# Changing an antibody Fv against a DUF3024 protein

The target is the DUF3024 domain-containing protein of Actinopolymorpha pittospori.

Target sequence: MTINDALGAVEARLAARRDTSETYARKLKDRLDGLYETKVYELGDTWAVQVRYPQDRTTWLTIRCVMYDDKPHWEWSRWLRSIADGDDLEAVVVYLRRLFAGQLT

Starting Fv, with the heavy chain (HC) and light chain (LC) each numbered sequentially: VH: EVKLLESGGGLVKPGGSLKLSCTASGIRVRYDVMSWVRQIPEKRLEWVASINIEGETVYPDSVAGRFTISRDNVRNILYLQMSSLRSEDTALYYCARTGGPSYWGQGTLVTVSS VL: DIVMTQAAFSNPVTLGTSASISCRSTKSLTTFNGRAYLYWYLQKPGQSPQLLIYQNYRRASGVPNRFSSSGSGTDFTLRISRVEAEDVGVYYCAQNDEGRITFGGGTKLEIK

Here is the predicted structure of the unmutated complex.
Amino acid sequence: MTINDALGAVEARLAARRDTSETYARKLKDRLDGLYETKVYELGDTWAVQVRYPQDRTTWLTIRCVMYDDKPHWEWSRWLRSIADGDDLEAVVVYLRRLFAGQLT
Amino acid sequence: EVKLLESGGGLVKPGGSLKLSCTASGIRVRYDVMSWVRQIPEKRLEWVASINIEGETVYPDSVAGRFTISRDNVRNILYLQMSSLRSEDTALYYCARTGGPSYWGQGTLVTVSS
Amino acid sequence: DIVMTQAAFSNPVTLGTSASISCRSTKSLTTFNGRAYLYWYLQKPGQSPQLLIYQNYRRASGVPNRFSSSGSGTDFTLRISRVEAEDVGVYYCAQNDEGRITFGGGTKLEIK
């Protein structure tokens, strides 16, 4: 394997993870439509959903979808704190409801 | 494959300064939480700095005001600037990606001695 | 600061049997959904720390399923079934609180 072949393989793996991350991020946005104001955007090698705080229009929470061991995880991007495991969109919704109700730290 | 390689360690006198580097591949330091952790041989691990995606930094009291973590997002390098060094700062310094699954380098040795 | 406490030595084990390593924190690490931001590392002689388990239940890539972690709140246990000679080293638990990390003192796994 040449150095160029190794670099090409790395880029292919990153692209595949990014494409899958996009799919999950768009699913989360669809699930949150009607509940919160959201944006979907590319964040480095991942995709993220921004959610506007209902009580503070200047504040956004950024949740990124990362692929660890080819499985999706939802993380608060600031310190990469786990919100939900796997593809459990409902767990993200429950987290957001508690967070915005002041029931989480 | 994530690889982290530390460099810049060496011998320095008390009160001196030293800047450590960590060259990363397989991740982009801009989009990860990166940390420095040190270990005195055969002793426990001690965290000394973290930087998050937004550029916020945190330090323990033992090094606050003396150590500064920073990064070069273009060259994909993490730094630790150490100042006012003391003998108790002698340790093997690891670069690590943290915040989720972690990855560690092999460490660079800093010796603070008269 | 959150203090993580481990015994310095495990009970010696025979190859092929199970080992348990305990870790206690001064503050509950259990978060929403019953998960904990707890990490387990193995440091083999002469090597850097190797991640075994993160967030208390996720094995790192390439870590065999004979490694598992259990517990909640302030008390956590790493279990190693079918201990092998290559498992020798010091096991550290750690917590991560928004970038602030504290490690246990490490537990040395001993083989009879």

All structures and binding outcomes here come from computation, not experiment.

1. Q: With HC Y31V, is predicted binding tightened or loosened relative to the starting design, our first reference?

A: Greatly loosened, by the look of it, so the reference stays. Valine keeps the backbone hydrogen bond to target R64 but loses tyrosine's packing against target L43 and G44, probably because it is too short. The salt bridges from HC R28 to target D45 and HC E54 to target R78 also disappear.

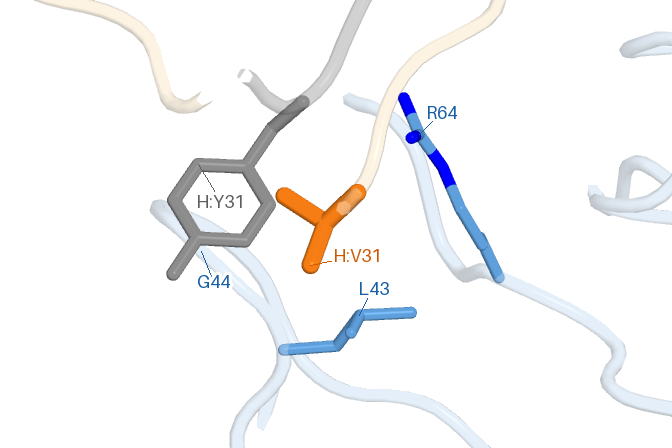
HC Y31V with target L43, G44 and R64; close-ups show the old side chain in gray, the new in orange and target residues in blue. Only one of the repeated predictions is pictured each time, with dashes for its possible hydrogen bonds; a bond that most other predictions lack is treated as absent in the text.

2. Q: What is your best estimate: does HC E54D + LC Y54E strengthen, weaken or preserve binding?

A: Weakens it, by this prediction, and the mutant is dropped. In CDR-H2, the shorter aspartate loses both packing and a salt bridge with target R78. The LC framework glutamate hydrogen-bonds to target Y68, which tyrosine only grazed, while HC R97 loses its own bond to that residue. Either change could be responsible.

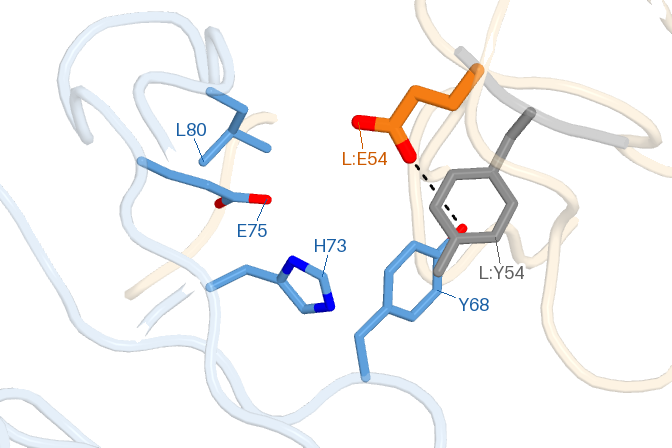
LC Y54E with target Y68, H73, E75 and L80.

3. Q: Is binding expected to get worse or better with LC R35I + LC E98W?

A: Better, most likely, and this mutant becomes the reference. In CDR-L1, isoleucine trades a salt bridge with target D85 for contact with target S82. In CDR-L3, tryptophan gives up a salt bridge with target R81 and lies against target W76, W79 and R81. Burying more surface may outweigh the lost charge pairs, though neither change is tested alone.

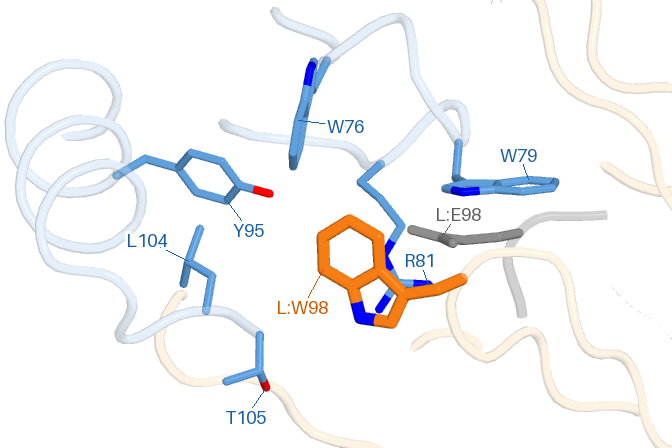
LC E98W with nearby target residues, including W76, W79 and R81.

4. Q: With LC Y37E + LC Q55M, is modelled binding tightened or loosened?

A: Much loosened, it appears, so neither is kept. Glutamate retains tyrosine's contact with target R81 and its hydrogen bond to the target S82 backbone. Methionine leaves target Y68, where glutamine made a hydrogen bond, for target H73 and S82. With gains and losses elsewhere too, the contacts do not clearly explain so large a drop.

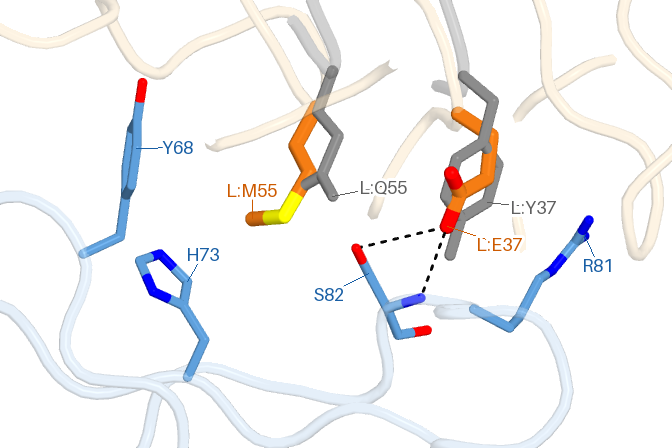
LC Y37E + LC Q55M with target Y68, H73, R81 and S82.

5. Q: Would you estimate that HC V33L + LC Y37R strengthens, weakens or preserves binding?

A: Weakens it severely, by this prediction, and the reference stands. Beforehand, HC V33 rests against target W79 and L80, and LC Y37 against target R81. The mutant cannot be placed reliably on the target, so crowding by leucine and repulsion between the arginines are only guesses.

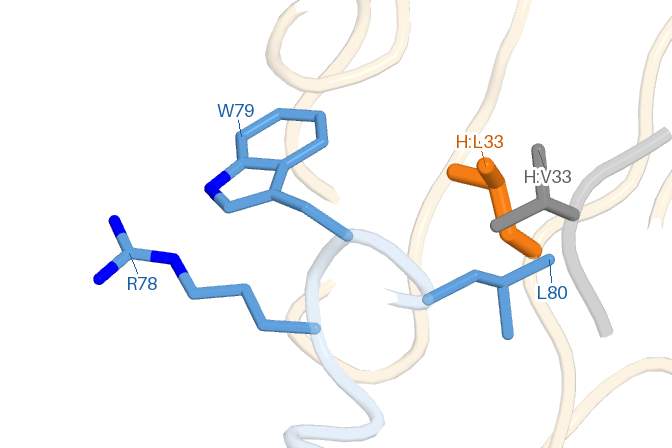
HC V33L with target R78, W79 and L80.

6. Q: Can you tell me whether predicted binding gets worse or better with LC N96D?

A: Most likely neither, so asparagine stays. Aspartate keeps this CDR-L3 position's backbone hydrogen bond to target R81 and adds a salt bridge to it. Meanwhile LC Y54 and LC Q55 lose contacts with target Y68, which may cancel the gain.

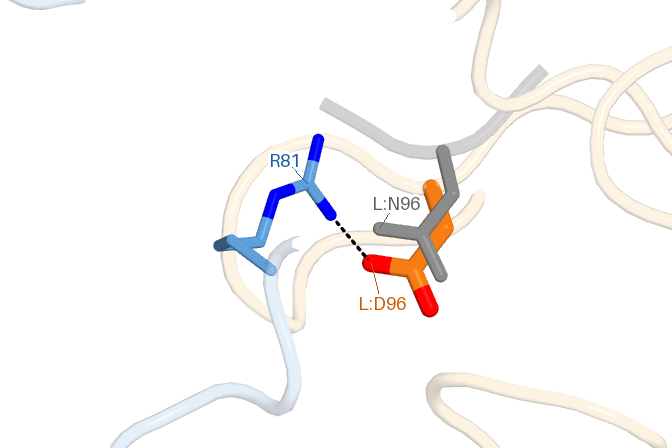
LC N96D with target R81.

7. Q: With HC I53L + LC N33D, is computed binding tightened or loosened?

A: Sharply loosened, by the look of it, and both are discarded. Leucine sits against target S77 as isoleucine did. In CDR-L1, aspartate loses asparagine's hydrogen bond to the target I83 backbone and merely brushes target S82. A charge without a partner may be costly there, but the HC change could also contribute.

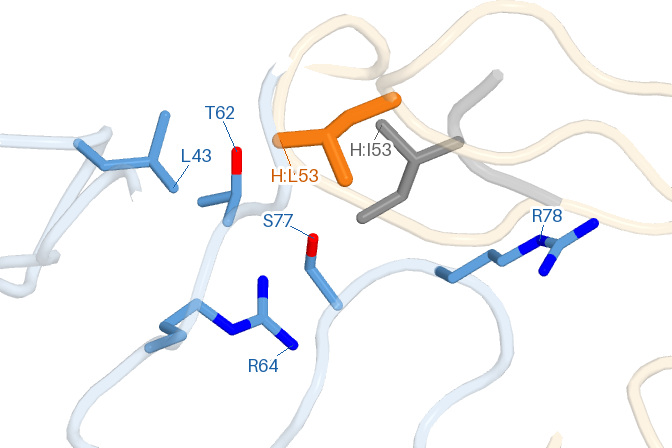
HC I53L with nearby target residues, including R64, S77 and R78.

8. Q: By your best estimate, does HC Y31M + LC Y54I strengthen, weaken or preserve binding?

A: Weakens it greatly, as modelled, leaving the reference unchanged. Methionine keeps the contacts with target L43 and R64 but not G44, and isoleucine loses tyrosine's packing against target Y68. Both changes remove a broad aromatic ring, which these aliphatic side chains may replace poorly.

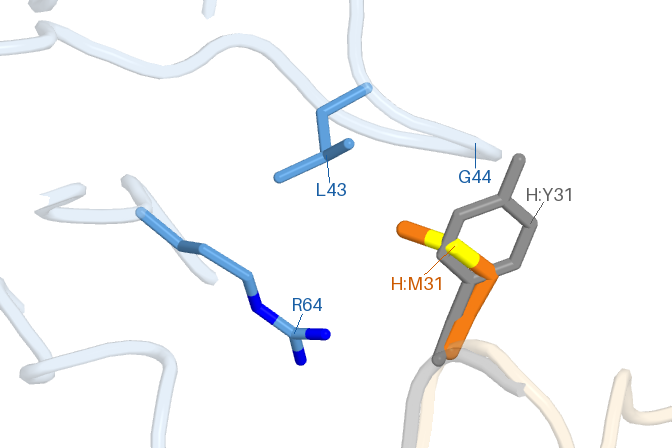
HC Y31M with target L43, G44 and R64.

9. Q: Should we expect worse or better binding with HC I53T + LC Y37L?

A: Worse, most likely, so the mutant is set aside. Threonine replaces packing against target S77 with a hydrogen bond to its backbone. Leucine still touches target R81 but, lacking tyrosine's hydroxyl, loses the bond to the target S82 backbone. The two effects cannot be separated.

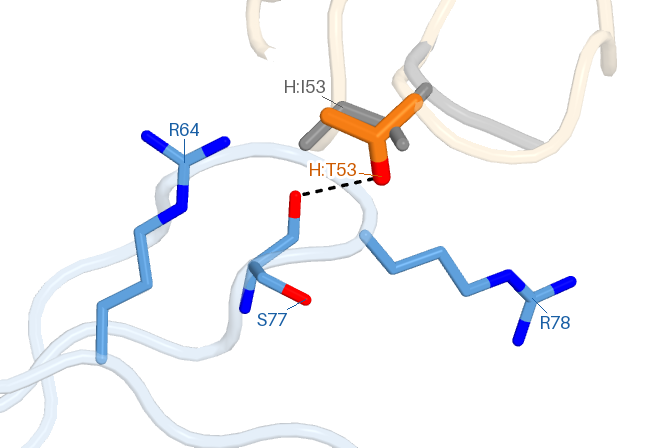
HC I53T with target R64, S77 and R78.

10. Q: With HC N52G + LC N33L, is predicted binding tightened or loosened?

A: Tightened, by the look of it, making this the new reference. Glycine gives up most of asparagine's contact with target W79, while its neighbours gain: HC I53 reaches target L80 and HC E54 hydrogen-bonds to target S77. Leucine exchanges the bond to the target I83 backbone for packing against A91 and Y95 on a target helix. A more adaptable CDR-H2, the new hydrophobic contact, or both may account for the result.

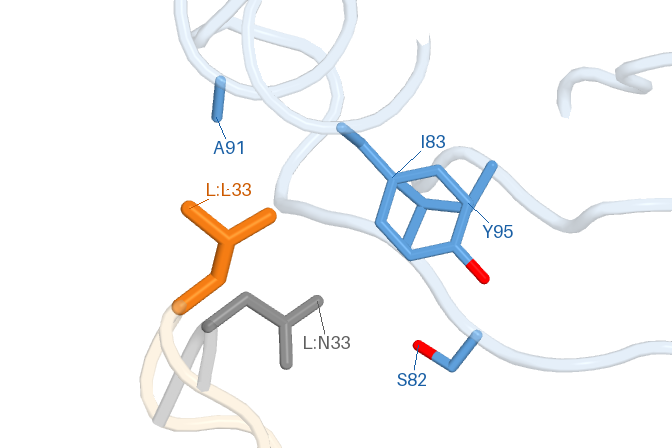
LC N33L with target S82, I83, A91 and Y95.

11. Q: Could you estimate whether HC D32N strengthens, weakens or preserves binding?

A: Preserves it, by this prediction, and the change is not adopted. Aspartate only skims target R64 and L80 in the reference, and asparagine only skims L80, so the charge seems to matter little. The salt bridge from HC R28 to target D45 is lost without evident cost.

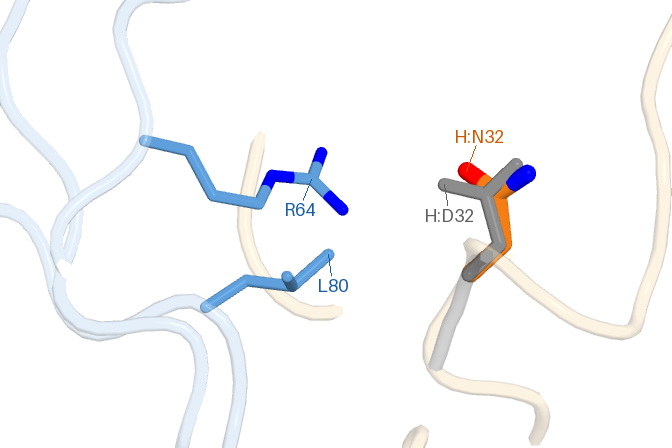
HC D32N with target R64 and L80.

12. Q: Does modelled binding get worse or better with HC Y31P + LC Y54D?

A: Far worse, most likely, and neither is carried forward. Proline touches target G44 but loses target L43 and the backbone hydrogen bond to target R64, perhaps because its ring constrains CDR-H1. Aspartate makes no lasting contact where tyrosine lay against target Y68. Either loss could matter.

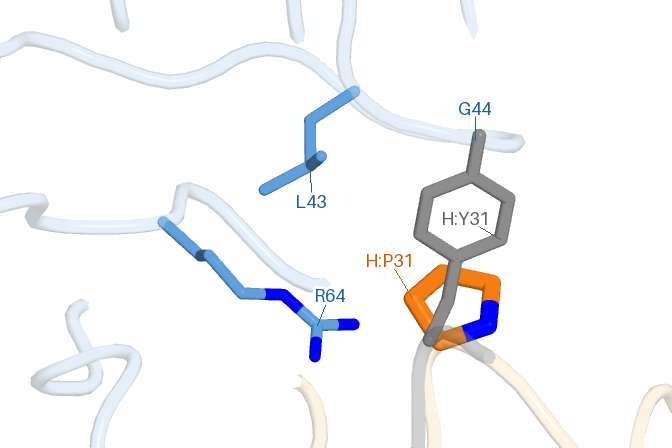
HC Y31P with target L43, G44 and R64.

13. Q: With LC R58T, is computed binding tightened or loosened?

A: Seemingly neither, so arginine remains. Threonine loses this CDR-L2 position's packing against target Y68, hydrogen bond to target H73 and salt bridge with target D85. Those contacts may be worth little overall, or a new hydrogen bond from LC Y54 to target D69 may compensate.

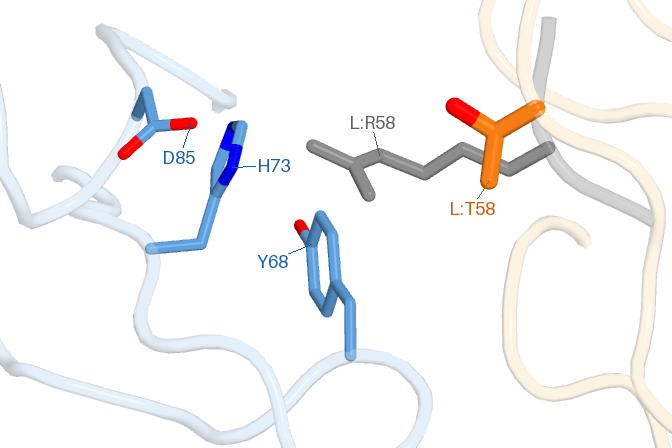
LC R58T with target Y68, H73 and D85.

14. Q: What is your estimate for HC G99V: does it strengthen, weaken or preserve binding?

A: Strengthens it, by this prediction, and the mutant becomes the reference. Glycine in CDR-H3 has no stable target contact, whereas valine meets target L80, plausibly filling unused space beside a hydrophobic side chain. HC E56 also gains a hydrogen bond to the target W79 backbone, and HC R97 no longer sits near the like charge of target R64.

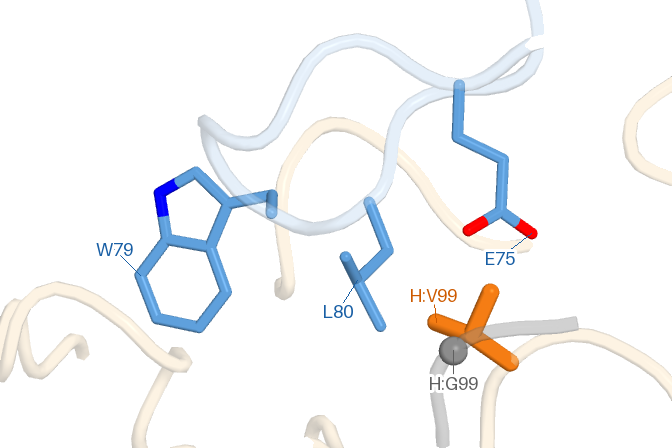
HC G99V with target E75, W79 and L80.

15. Q: Can you tell me whether predicted binding gets worse or better with HC V58L?

A: Most likely neither, so valine is retained. Both side chains lie against target W79 from CDR-H2, and the extra carbon finds no new partner. HC E56 loses its bond to the target W79 backbone with no clear penalty.

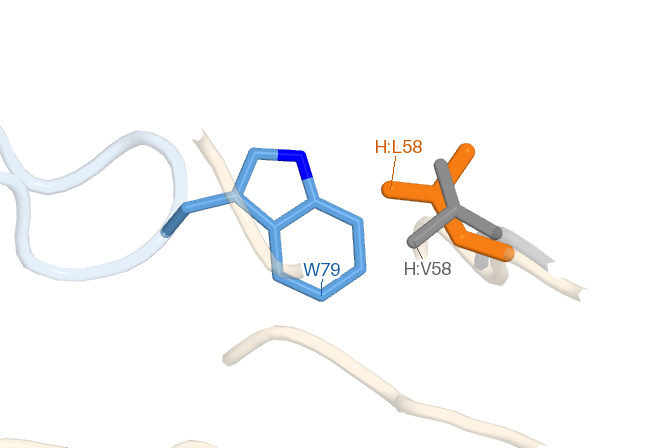
HC V58L with target W79.

16. Q: With HC Y31K, is modelled binding tightened or loosened?

A: Loosened, by the look of it, and the reference holds. Lysine forms a salt bridge with target D45, but HC R28 loses its own bridge to that residue. The packing against target L43 and G44 and the backbone bond to target R64 also go, so exchanging one salt bridge for another apparently does not repay the loss of tyrosine.

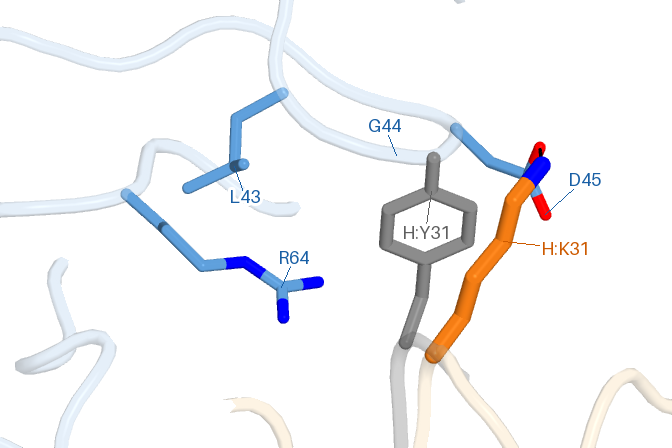
HC Y31K with target L43, G44, D45 and R64.

The best design is mutant 14, which carries HC N52G + HC G99V + LC N33L + LC R35I + LC E98W. It is predicted to bind far better than the start, with a confidently modelled interface.

Final sequence: VH: EVKLLESGGGLVKPGGSLKLSCTASGIRVRYDVMSWVRQIPEKRLEWVASIGIEGETVYPDSVAGRFTISRDNVRNILYLQMSSLRSEDTALYYCARTVGPSYWGQGTLVTVSS VL: DIVMTQAAFSNPVTLGTSASISCRSTKSLTTFLGIAYLYWYLQKPGQSPQLLIYQNYRRASGVPNRFSSSGSGTDFTLRISRVEAEDVGVYYCAQNDWGRITFGGGTKLEIK

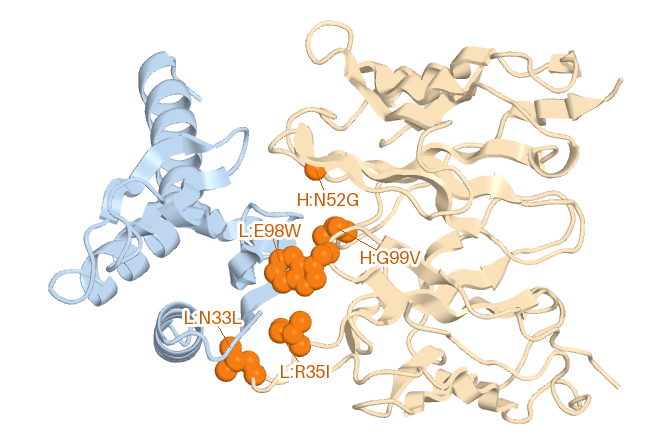
The whole final complex, with the target in pale blue, the binder in pale orange and side chains that differ from the start as orange spheres.

The predictions favor hydrophobic and aromatic coverage of the target stretch from W76 to A84. Target W79 is surrounded by HC V33, HC S50, HC E56, HC V58 (where leucine also serves) and LC W98. Valine at HC 99, against target L80, is the only improvement isolated by a single change. Tryptophan at LC 98 with isoleucine at LC 35 is favored as a pair, as is glycine at HC 52 with leucine at LC 33. That leucine joins LC F32 on the target helix around Y95.

They also favor keeping tyrosine at HC 31, against target L43 and G44, where every replacement tried fares worse. Tyrosine looks preferable at LC 37, against target R81 and S82, and at LC 54, against target Y68, although that evidence comes only from paired changes.

By these predictions, avoid trading those rings for aliphatic or charged side chains, and be wary of aspartate at LC 33 or HC 54. Do not count on salt bridges alone: adding one at LC 96 or removing one at LC 58 leaves predicted binding about the same.